# A nanobody against a recombinase family protein

The target is a recombinase family protein from Eubacteriales: MYQNINKIYHAAIYVRLSKEDGDISSSAKLESNSISNQKALILDFLKDKKDIEVVSVRVDDGYAGSNFERPAFQAMLEDIRHGIVDCVVVKDLSRFGREYIDSGKYIERLFPALGVRFIAIN

The starting nanobody, numbered sequentially along its chain, is: QVQLQESGGGLVQAGGSLRLSCAASGSDLSDDLMGWYRQAPGKQREFVAISIFDYKSYAGSVKGRFTISRDNAKNTVYLQMNSLEPEDTAVYYCNVQKLSDDYWGQGTQVTVSA

Predicted structure:
């Protein structure tokens, strides 16, 4: 699929905090700073990408009682279905889960089928 | 819970200017996305502008005419709308995205007459 050279991608930044990502602290303040650091890191990466405009930031916080459903991830998928978002940006692949099956489901199948660009900045 | 109150809408002639404000309360939003969407009659709600930290983005149809800004001390986001066109007529909604939640204002009507 050829990229339209005039196309501006409308991006969602997806941030996930989980105990499995080396976030072993039980302090809510430390985990809140990690969320802000991920946002800032991704936004800094995107500042000079002229073909990407951020339109949403979605956060699933595993220490705030997040569930298996990942409500912010589901909200992002709804934005994709409605044509609001056609680009997803994450810090690294661990934001989708540690298992290859979860990452492959979205990155290799769903996002390409929907014309969604995917970027992991690490 | 975040509460949002929009103001600044109204009727303006084409070529005119308006400034929308959205005051938020109930939480510190310094690290969260705040922005503006709009919905014209019979159309889907569409992105207008967002602000998070120093980052700002705009819909292509409003670039160069609209400017988003925020005052974190007042928990307020602004949309300066210049060179207004009849196609900008819509209800404008303030949006805050905090963690897994979306918060929306009630909307403010902007009407641009020829």
């Amino acid at each position: 699929m050829y990229q339209n050279i005039n196309k501006i991608y409308h991006a969602a930044i997806y941030v996930r905090l989980s105990k499995e990502d080396g976030d072993i602290s039980s302090s809510a303040k430390l985990e809140s700073n990690s969320i802000s650091n991920q946002k800032a890191l991704i936004l800094d990466f995107l500042k000079d990408k002229k073909d990407i405009e951020v339109v949403s930031v979605r956060v699933d916080d595993g220490y705030a009682g997040s569930n298996f459903e990942r409500p912010a991830f589901q909200a992002m998928l709804e934005d994709i279905r409605h044509g609001i978002v056609d680009c997803v940006v994450v810090k690294d692949l661990s934001r989708f889960g540690r298992e290859y099956i979860d990452s492959g489901k979205y990155i290799e199948r769903l996002f390409p089928a929907l014309g969604v660009r995917f970027i992991a900045i690490n | 819970q975040v509460q949002l109150q929009e103001s600044g809408g109204g009727l303006v002639q084409a070529g005119g200017s308006l400034r929308l404000s959205c005051a938020a309360s109930g939480s510190d939003l310094s690290d969260d996305l705040m922005g503006w969407y709009r919905q014209a009659p019979g159309k889907q709600r569409e992105f207008v502008a967002i602000s998070i930290f120093d980052y700002k983005s705009y819909a292509g149809s409003v670039k160069g005419r609209f400017t988003i800004s925020r005052d974190n001390a007042k928990n307020t986001v602004y949309l300066q709308m210049n060179s207004l066109e009849p196609e900008d007529t819509a209800v404008y909604y303030c949006n805050v995205q905090k963690l897994s939640d979306d918060y929306w204002g009630q909307g403010t009507q902007v009407t641009v007459s020829a």

Every structure and binding outcome here is a computational estimate, and none has been measured.

## CDR1 and the target helix

Our first step is Asp32Asn, in the binder's CDR1, and it is predicted to strengthen binding. Asp32 forms a salt bridge with Lys39 on a target helix, while the neutral asparagine only grazes that lysine. Giving up a charge pair would normally cost something, so the contacts don't explain the gain. This design becomes the baseline, the best so far, on which we build.

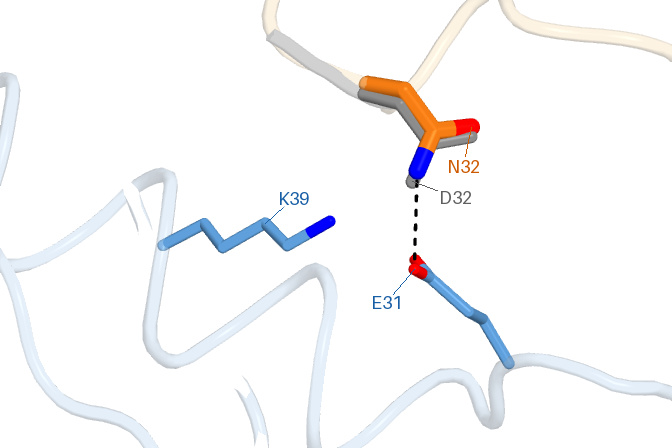
Asp32Asn, with the old side chain in gray, the new one in orange, and target Glu31 and Lys39 in blue. In every panel, a dashed line is a polar contact in that particular model; only those that persist from model to model count as bonds in the text.

Next comes Asp31Glu + Ser100Ala, which ranks better and is carried forward. In CDR1, the longer Glu31 keeps the hydrogen bonds to target Ser36 and Lys39. In CDR3, Ala100 still rests against target Pro71 and Ala72, while its backbone hydrogen bond moves from target Val59 to Arg58. A methyl group plausibly suits that nonpolar patch, though either swap could be responsible.

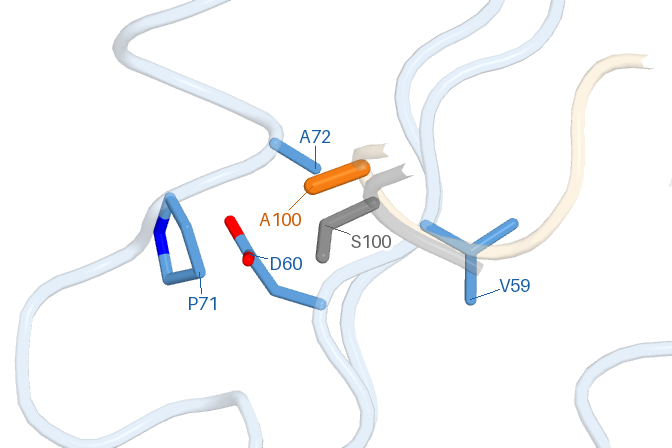
Ser100Ala beside target Val59, Asp60, Pro71 and Ala72.

## CDR2 and CDR3 along the target strand

Now take Tyr55Leu + Tyr58Phe + Ala100Trp. The combination is predicted to be severely damaging. In the baseline, CDR2's Tyr55 lies against target Leu43, Lys47 and Val54 and hydrogen-bonds to the Val54 backbone, while Tyr58 just brushes target Glu53. The variant cannot be placed reliably, so we can only suspect the loss of Tyr55, or crowding by a tryptophan where alanine fits.

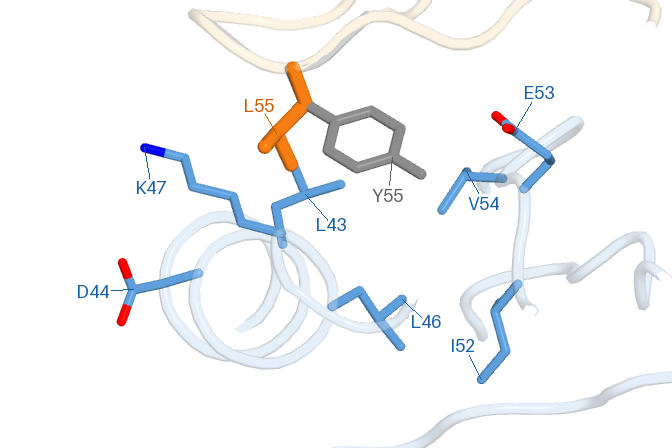
Tyr55Leu, laid onto the baseline's pose, with target Leu43, Asp44, Leu46, Lys47, Ile52, Glu53 and Val54.

With Ile50Ala + Lys98Ile + Leu99Tyr, the nanobody is predicted to bind better, and all three swaps join the baseline. In CDR2, Ala50 largely withdraws from target Val54. In CDR3, neither residue at 98 makes a lasting contact, and Tyr99 keeps leucine's packing and backbone pairing with target Val59. New hydrogen bonds appear elsewhere, from the binder's Tyr58 backbone to target Glu53 and from its Gln97 to target Ser56. Perhaps the binder settles more snugly along the strand, but we can't credit any one swap.

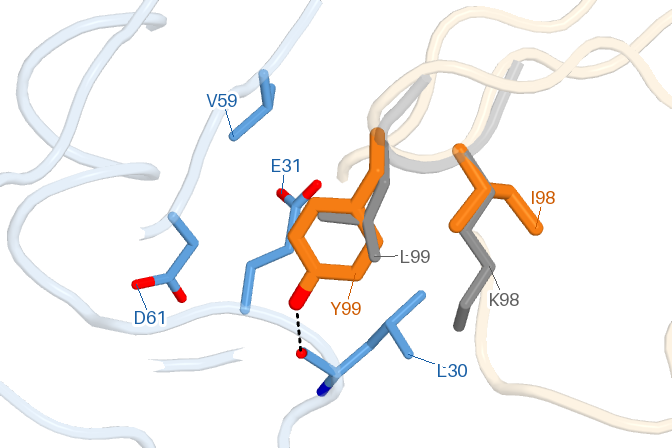
Lys98Ile + Leu99Tyr with target Leu30, Glu31, Val59 and Asp61.

Leu33Thr + Tyr55Phe + Ser57Arg ranks far worse, so we set it aside. In the baseline, Leu33 covers target Ser56 and Val57, and both Tyr55 and Ser57 hydrogen-bond to the backbone of target Val54. These swaps shrink a nonpolar side chain and remove both of those hydroxyls, which may undo the hold on the strand. With no trustworthy pose for the variant, that remains an inference.

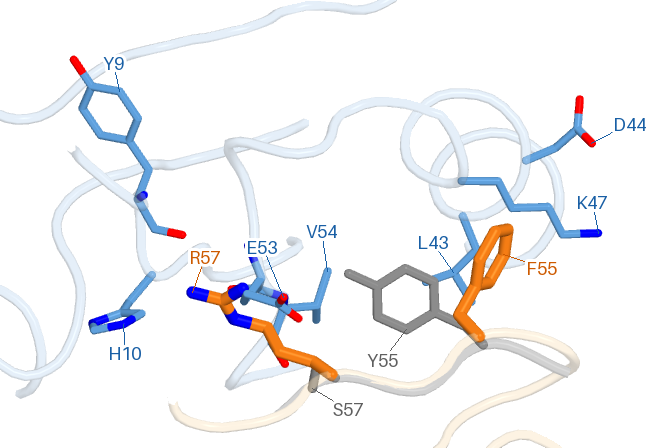
Tyr55Phe + Ser57Arg, superimposed on the baseline's pose, with target Tyr9, His10, Leu43, Asp44, Lys47, Glu53 and Val54.

What about Tyr55Glu alone? It is predicted to weaken binding sharply, and tyrosine stays. Glutamate still reaches target Leu43 but loses both the packing and the hydrogen bond at target Val54. Here the position is isolated, and the likely lesson is that this spot, between helix and strand, suits a broad ring with a hydrogen-bonding tip much better than a charge.

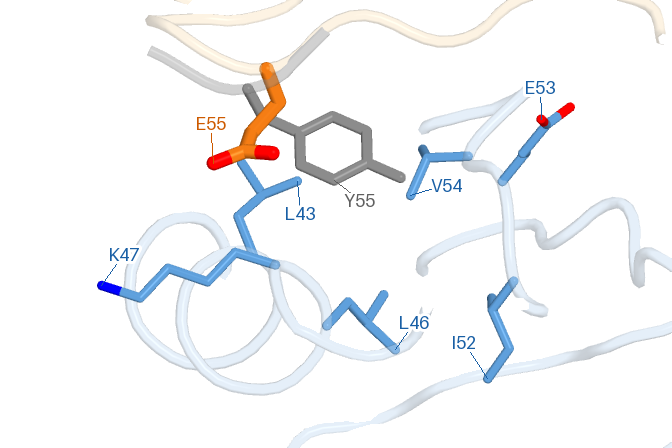
Tyr55Glu among target Leu43, Leu46, Lys47, Ile52, Glu53 and Val54.

The pair Leu33Ile + Tyr99Gly is predicted to be tolerated, with no gain, and the baseline stands. Ile33 preserves the contacts with target Ser56 and Val57 and adds Val55. Gly99 gives up the packing and backbone pairing with target Val59. Either those contacts matter less than they seem to, or the isoleucine makes up for them.

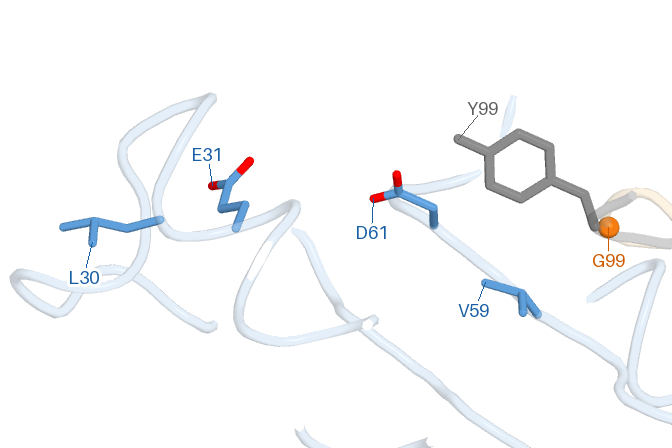
Tyr99Gly near target Leu30, Glu31, Val59 and Asp61.

Further along CDR3, Asp102Gly is expected to hurt, and we keep the aspartate. Removing the carboxylate breaks a salt bridge with target Arg58, and the binder's Gln97 also loses its hydrogen bond to target Ser56. Unlike the charge pair in our first step, this one seems useful, perhaps by steadying the loop against the strand.

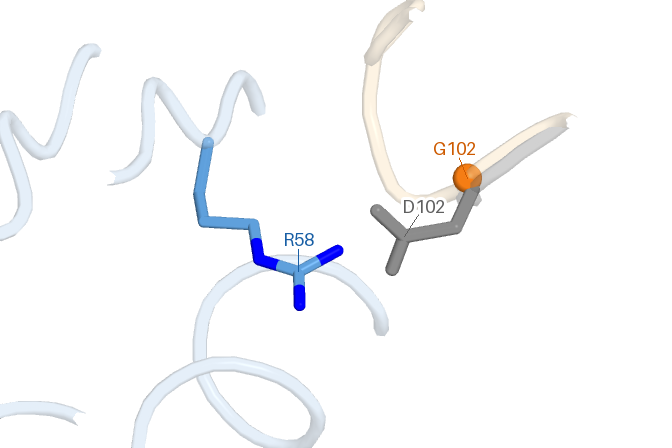
Asp102Gly opposite target Arg58.

Back in CDR2, Ser57His is predicted to bind worse and is dropped. Histidine hydrogen-bonds to target Glu53, replacing serine's bond to the target Val54 backbone. The neighbors suffer too: the binder's Tyr58 and framework Lys63 lose their bonds to Glu53, and framework Phe47 comes off target Val55. The larger ring probably wedges this edge of the interface apart.

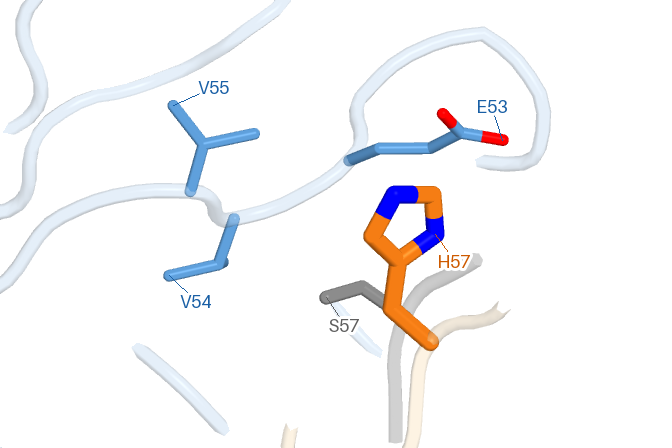
Ser57His alongside target Glu53, Val54 and Val55.

## The helix faces and the neighboring strand

The CDR2 swap Phe53Leu ranks about the same, leaving the baseline unchanged. Phenylalanine lies across target Lys39 and Leu43, whereas leucine hardly reaches Leu43. Meanwhile the binder's Tyr55 picks up a contact with target Leu46. So the ring at 53 looks dispensable, possibly because nearby packing adjusts.

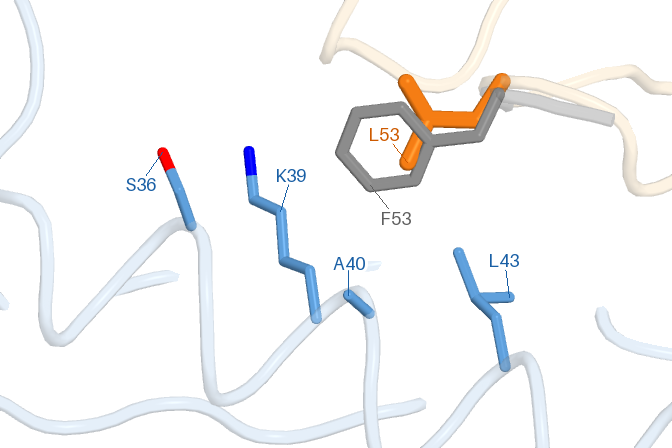
Phe53Leu facing target Ser36, Lys39, Ala40 and Leu43.

Our next step, Glu31Asn + Phe53Tyr + Ser57Arg, is predicted to weaken binding and isn't kept. Asn31 loses the hydrogen bond to target Ser36, and Tyr53 holds target Leu43 but not Lys39. Arg57 retains the bond to target Val54, yet the binder's Phe47, Tyr58 and Lys63 lose the same contacts as with histidine. That repetition points to bulk at 57, without proving it.

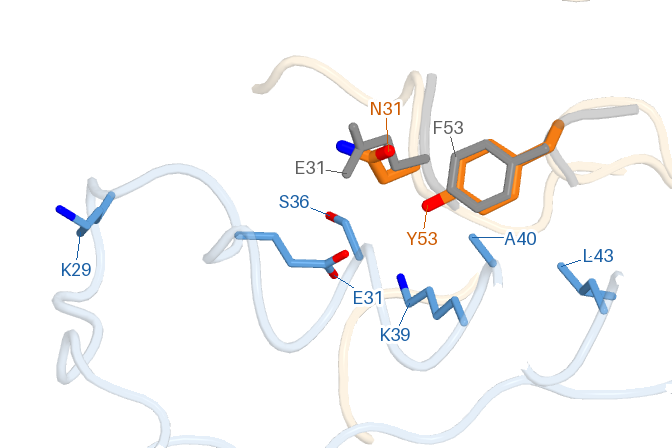
Glu31Asn + Phe53Tyr with target Lys29, Glu31, Ser36, Lys39, Ala40 and Leu43.

Tyr58Val + Ala100Asp ranks worse, and neither swap is kept. The contacts don't tell us why: Val58 retains the backbone hydrogen bond to target Glu53, and Asp100 meets target Arg58, Pro71 and Ala72 as alanine does. One possibility is the cost of stripping water from a carboxylate pressed against nonpolar residues.

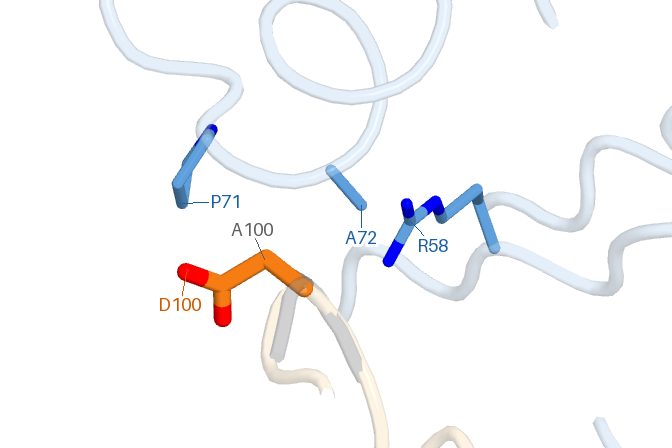
Ala100Asp beside target Arg58, Pro71 and Ala72.

Consider Leu33Ser + Phe53Pro + Asp101Thr, which is expected to hurt badly. Ser33 abandons the packing on target Ser56 and Val57, and Pro53 has no stable partner. Position 101 only skims target Arg58 either way. The whole pose shifts, separating the binder's Glu31, Ile52 and Gln97 from their respective interactions with target Ser36, Leu43 and Ser56. Lost nonpolar bulk at 33, or proline's constraint on CDR2, could be the cause. We return to the baseline.

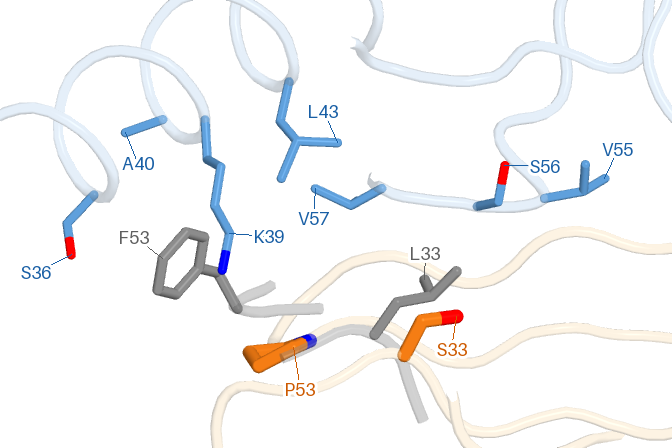
Leu33Ser + Phe53Pro with target Ser36, Lys39, Ala40, Leu43, Val55, Ser56 and Val57.

For Tyr99Arg, predicted binding is essentially unchanged, so tyrosine remains. Arginine keeps the backbone pairing with target Val59 and exchanges packing there for a salt bridge with target Asp61. The trade may simply be even, although the earlier glycine also suggests that this side chain matters little.

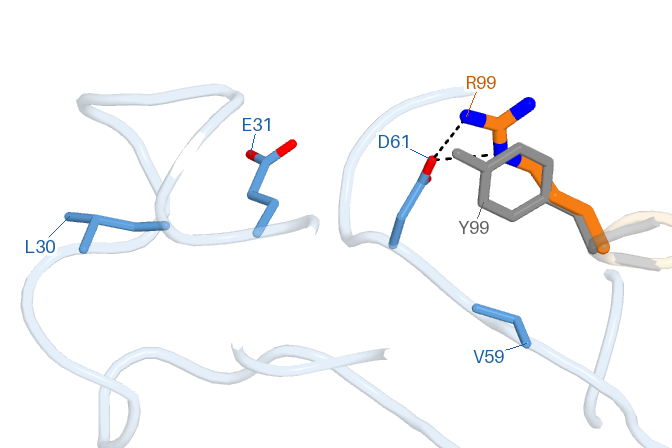
Tyr99Arg near target Leu30, Glu31, Val59 and Asp61.

Ala50Ile + Phe53Leu + Ala100Ser is predicted to be damaging and is left behind. Ile50 again presses on target Val54, Leu53 holds only target Leu43, and Ser100 keeps alanine's contacts. The binder's Ile52 and Tyr55 gain packing, but the hydrogen bonds from Tyr58 to target Glu53 and from Gln97 to target Ser56 disappear. Since Phe53Leu alone is neutral, suspicion falls on the two reversions. Those bonds arrive and leave with Ala50, hinting that a small residue there allows a closer fit.

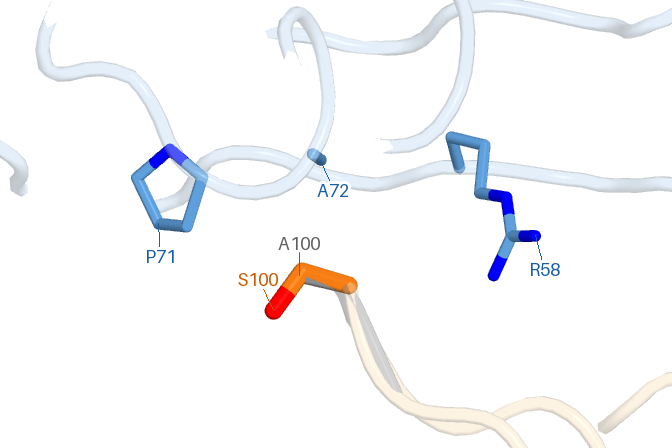
Ala100Ser against target Arg58, Pro71 and Ala72.

With Phe53Ile + Tyr55Arg, the design is predicted to bind far worse, and the baseline holds. Ile53 keeps target Leu43 but loses Lys39. Arg55 looks well connected, touching target Leu43, Leu46 and Val54 and hydrogen-bonding to the backbones of target Leu46 and Ile52. However, the bond to Val54 is gone. As with glutamate, a flexible, charged chain appears to be a poor substitute for tyrosine.

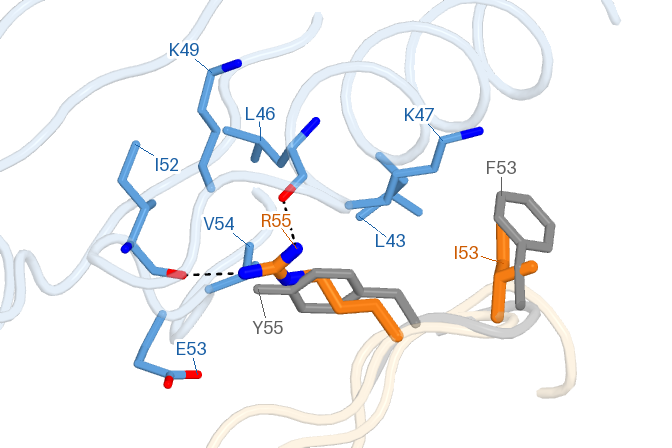
Phe53Ile + Tyr55Arg among target Leu43, Leu46, Lys47, Lys49, Ile52, Glu53 and Val54.

In CDR3, Ala100Lys + Asp101Ser ranks worse and is discarded. Lys100 keeps alanine's partners, and Ser101, like aspartate, scarcely meets target Arg58. The binder's Tyr99 loses its backbone pairing with target Val59, though the glycine variant tolerates that loss. Size or charge at 100 is a plausible culprit, but the swaps aren't separated.

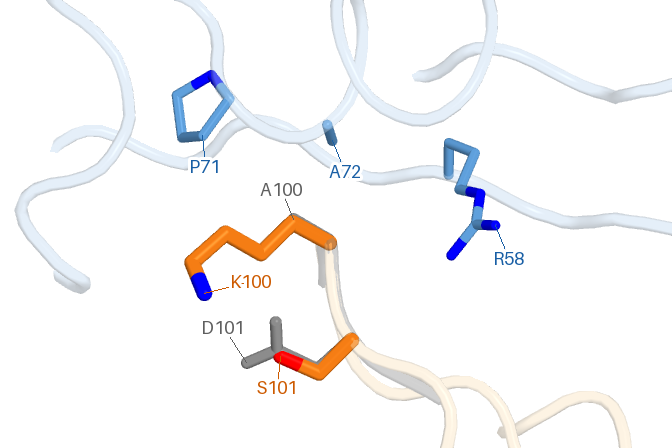
Ala100Lys + Asp101Ser with target Arg58, Pro71 and Ala72.

Tyr58Leu, in CDR2, is predicted to be tolerated without improving on the baseline, so it isn't adopted. The hydrogen bond to target Glu53 survives. It comes from the binder's backbone, which probably explains why the ring can go.

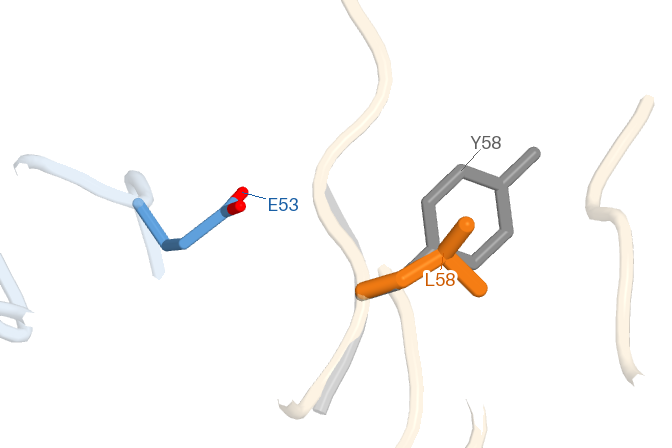
Tyr58Leu next to target Glu53.

## The whole interface

The best design overall carries Asp31Glu + Asp32Asn + Ile50Ala + Lys98Ile + Leu99Tyr + Ser100Ala and ranks far better than the start, with a confidently predicted interface.

Its sequence is: QVQLQESGGGLVQAGGSLRLSCAASGSDLSENLMGWYRQAPGKQREFVAASIFDYKSYAGSVKGRFTISRDNAKNTVYLQMNSLEPEDTAVYYCNVQIYADDYWGQGTQVTVSA

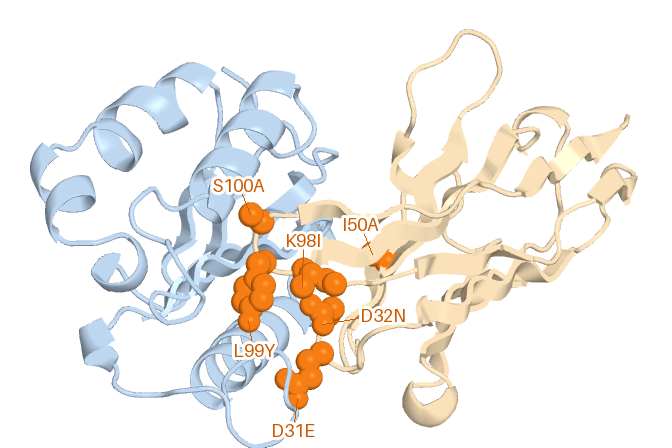
The final complex, with the target in pale blue, the binder in pale orange, and side chains that differ from the start as orange spheres.

So what does this target want? The predictions favor a binder that lies closely along the target strand from Glu53 to Val59, hydrogen-bonding to its backbone while covering Leu43 on the adjacent helix. The clearest preferences in the binder are tyrosine at 55 and a small serine at 57, both bonded to target Val54, and an acidic residue at 102 for target Arg58.

More tentatively, because the swaps come in groups, they favor leucine or isoleucine at binder position 33 and alanine at 50 and 100. Asparagine is preferred to aspartate at 32, for unclear reasons. The binder's Glu31, Phe47, Ile52, Lys63 and Gln97 supply further modelled contacts, while positions 53, 58 and 99 allow some variety.

The predictions argue against replacing Tyr55, enlarging Ser57 or removing the carboxylate at 102, and probably against small polar residues at 33 and large or charged ones at 100. An added contact is not expected to help if it disturbs the close fit along the strand.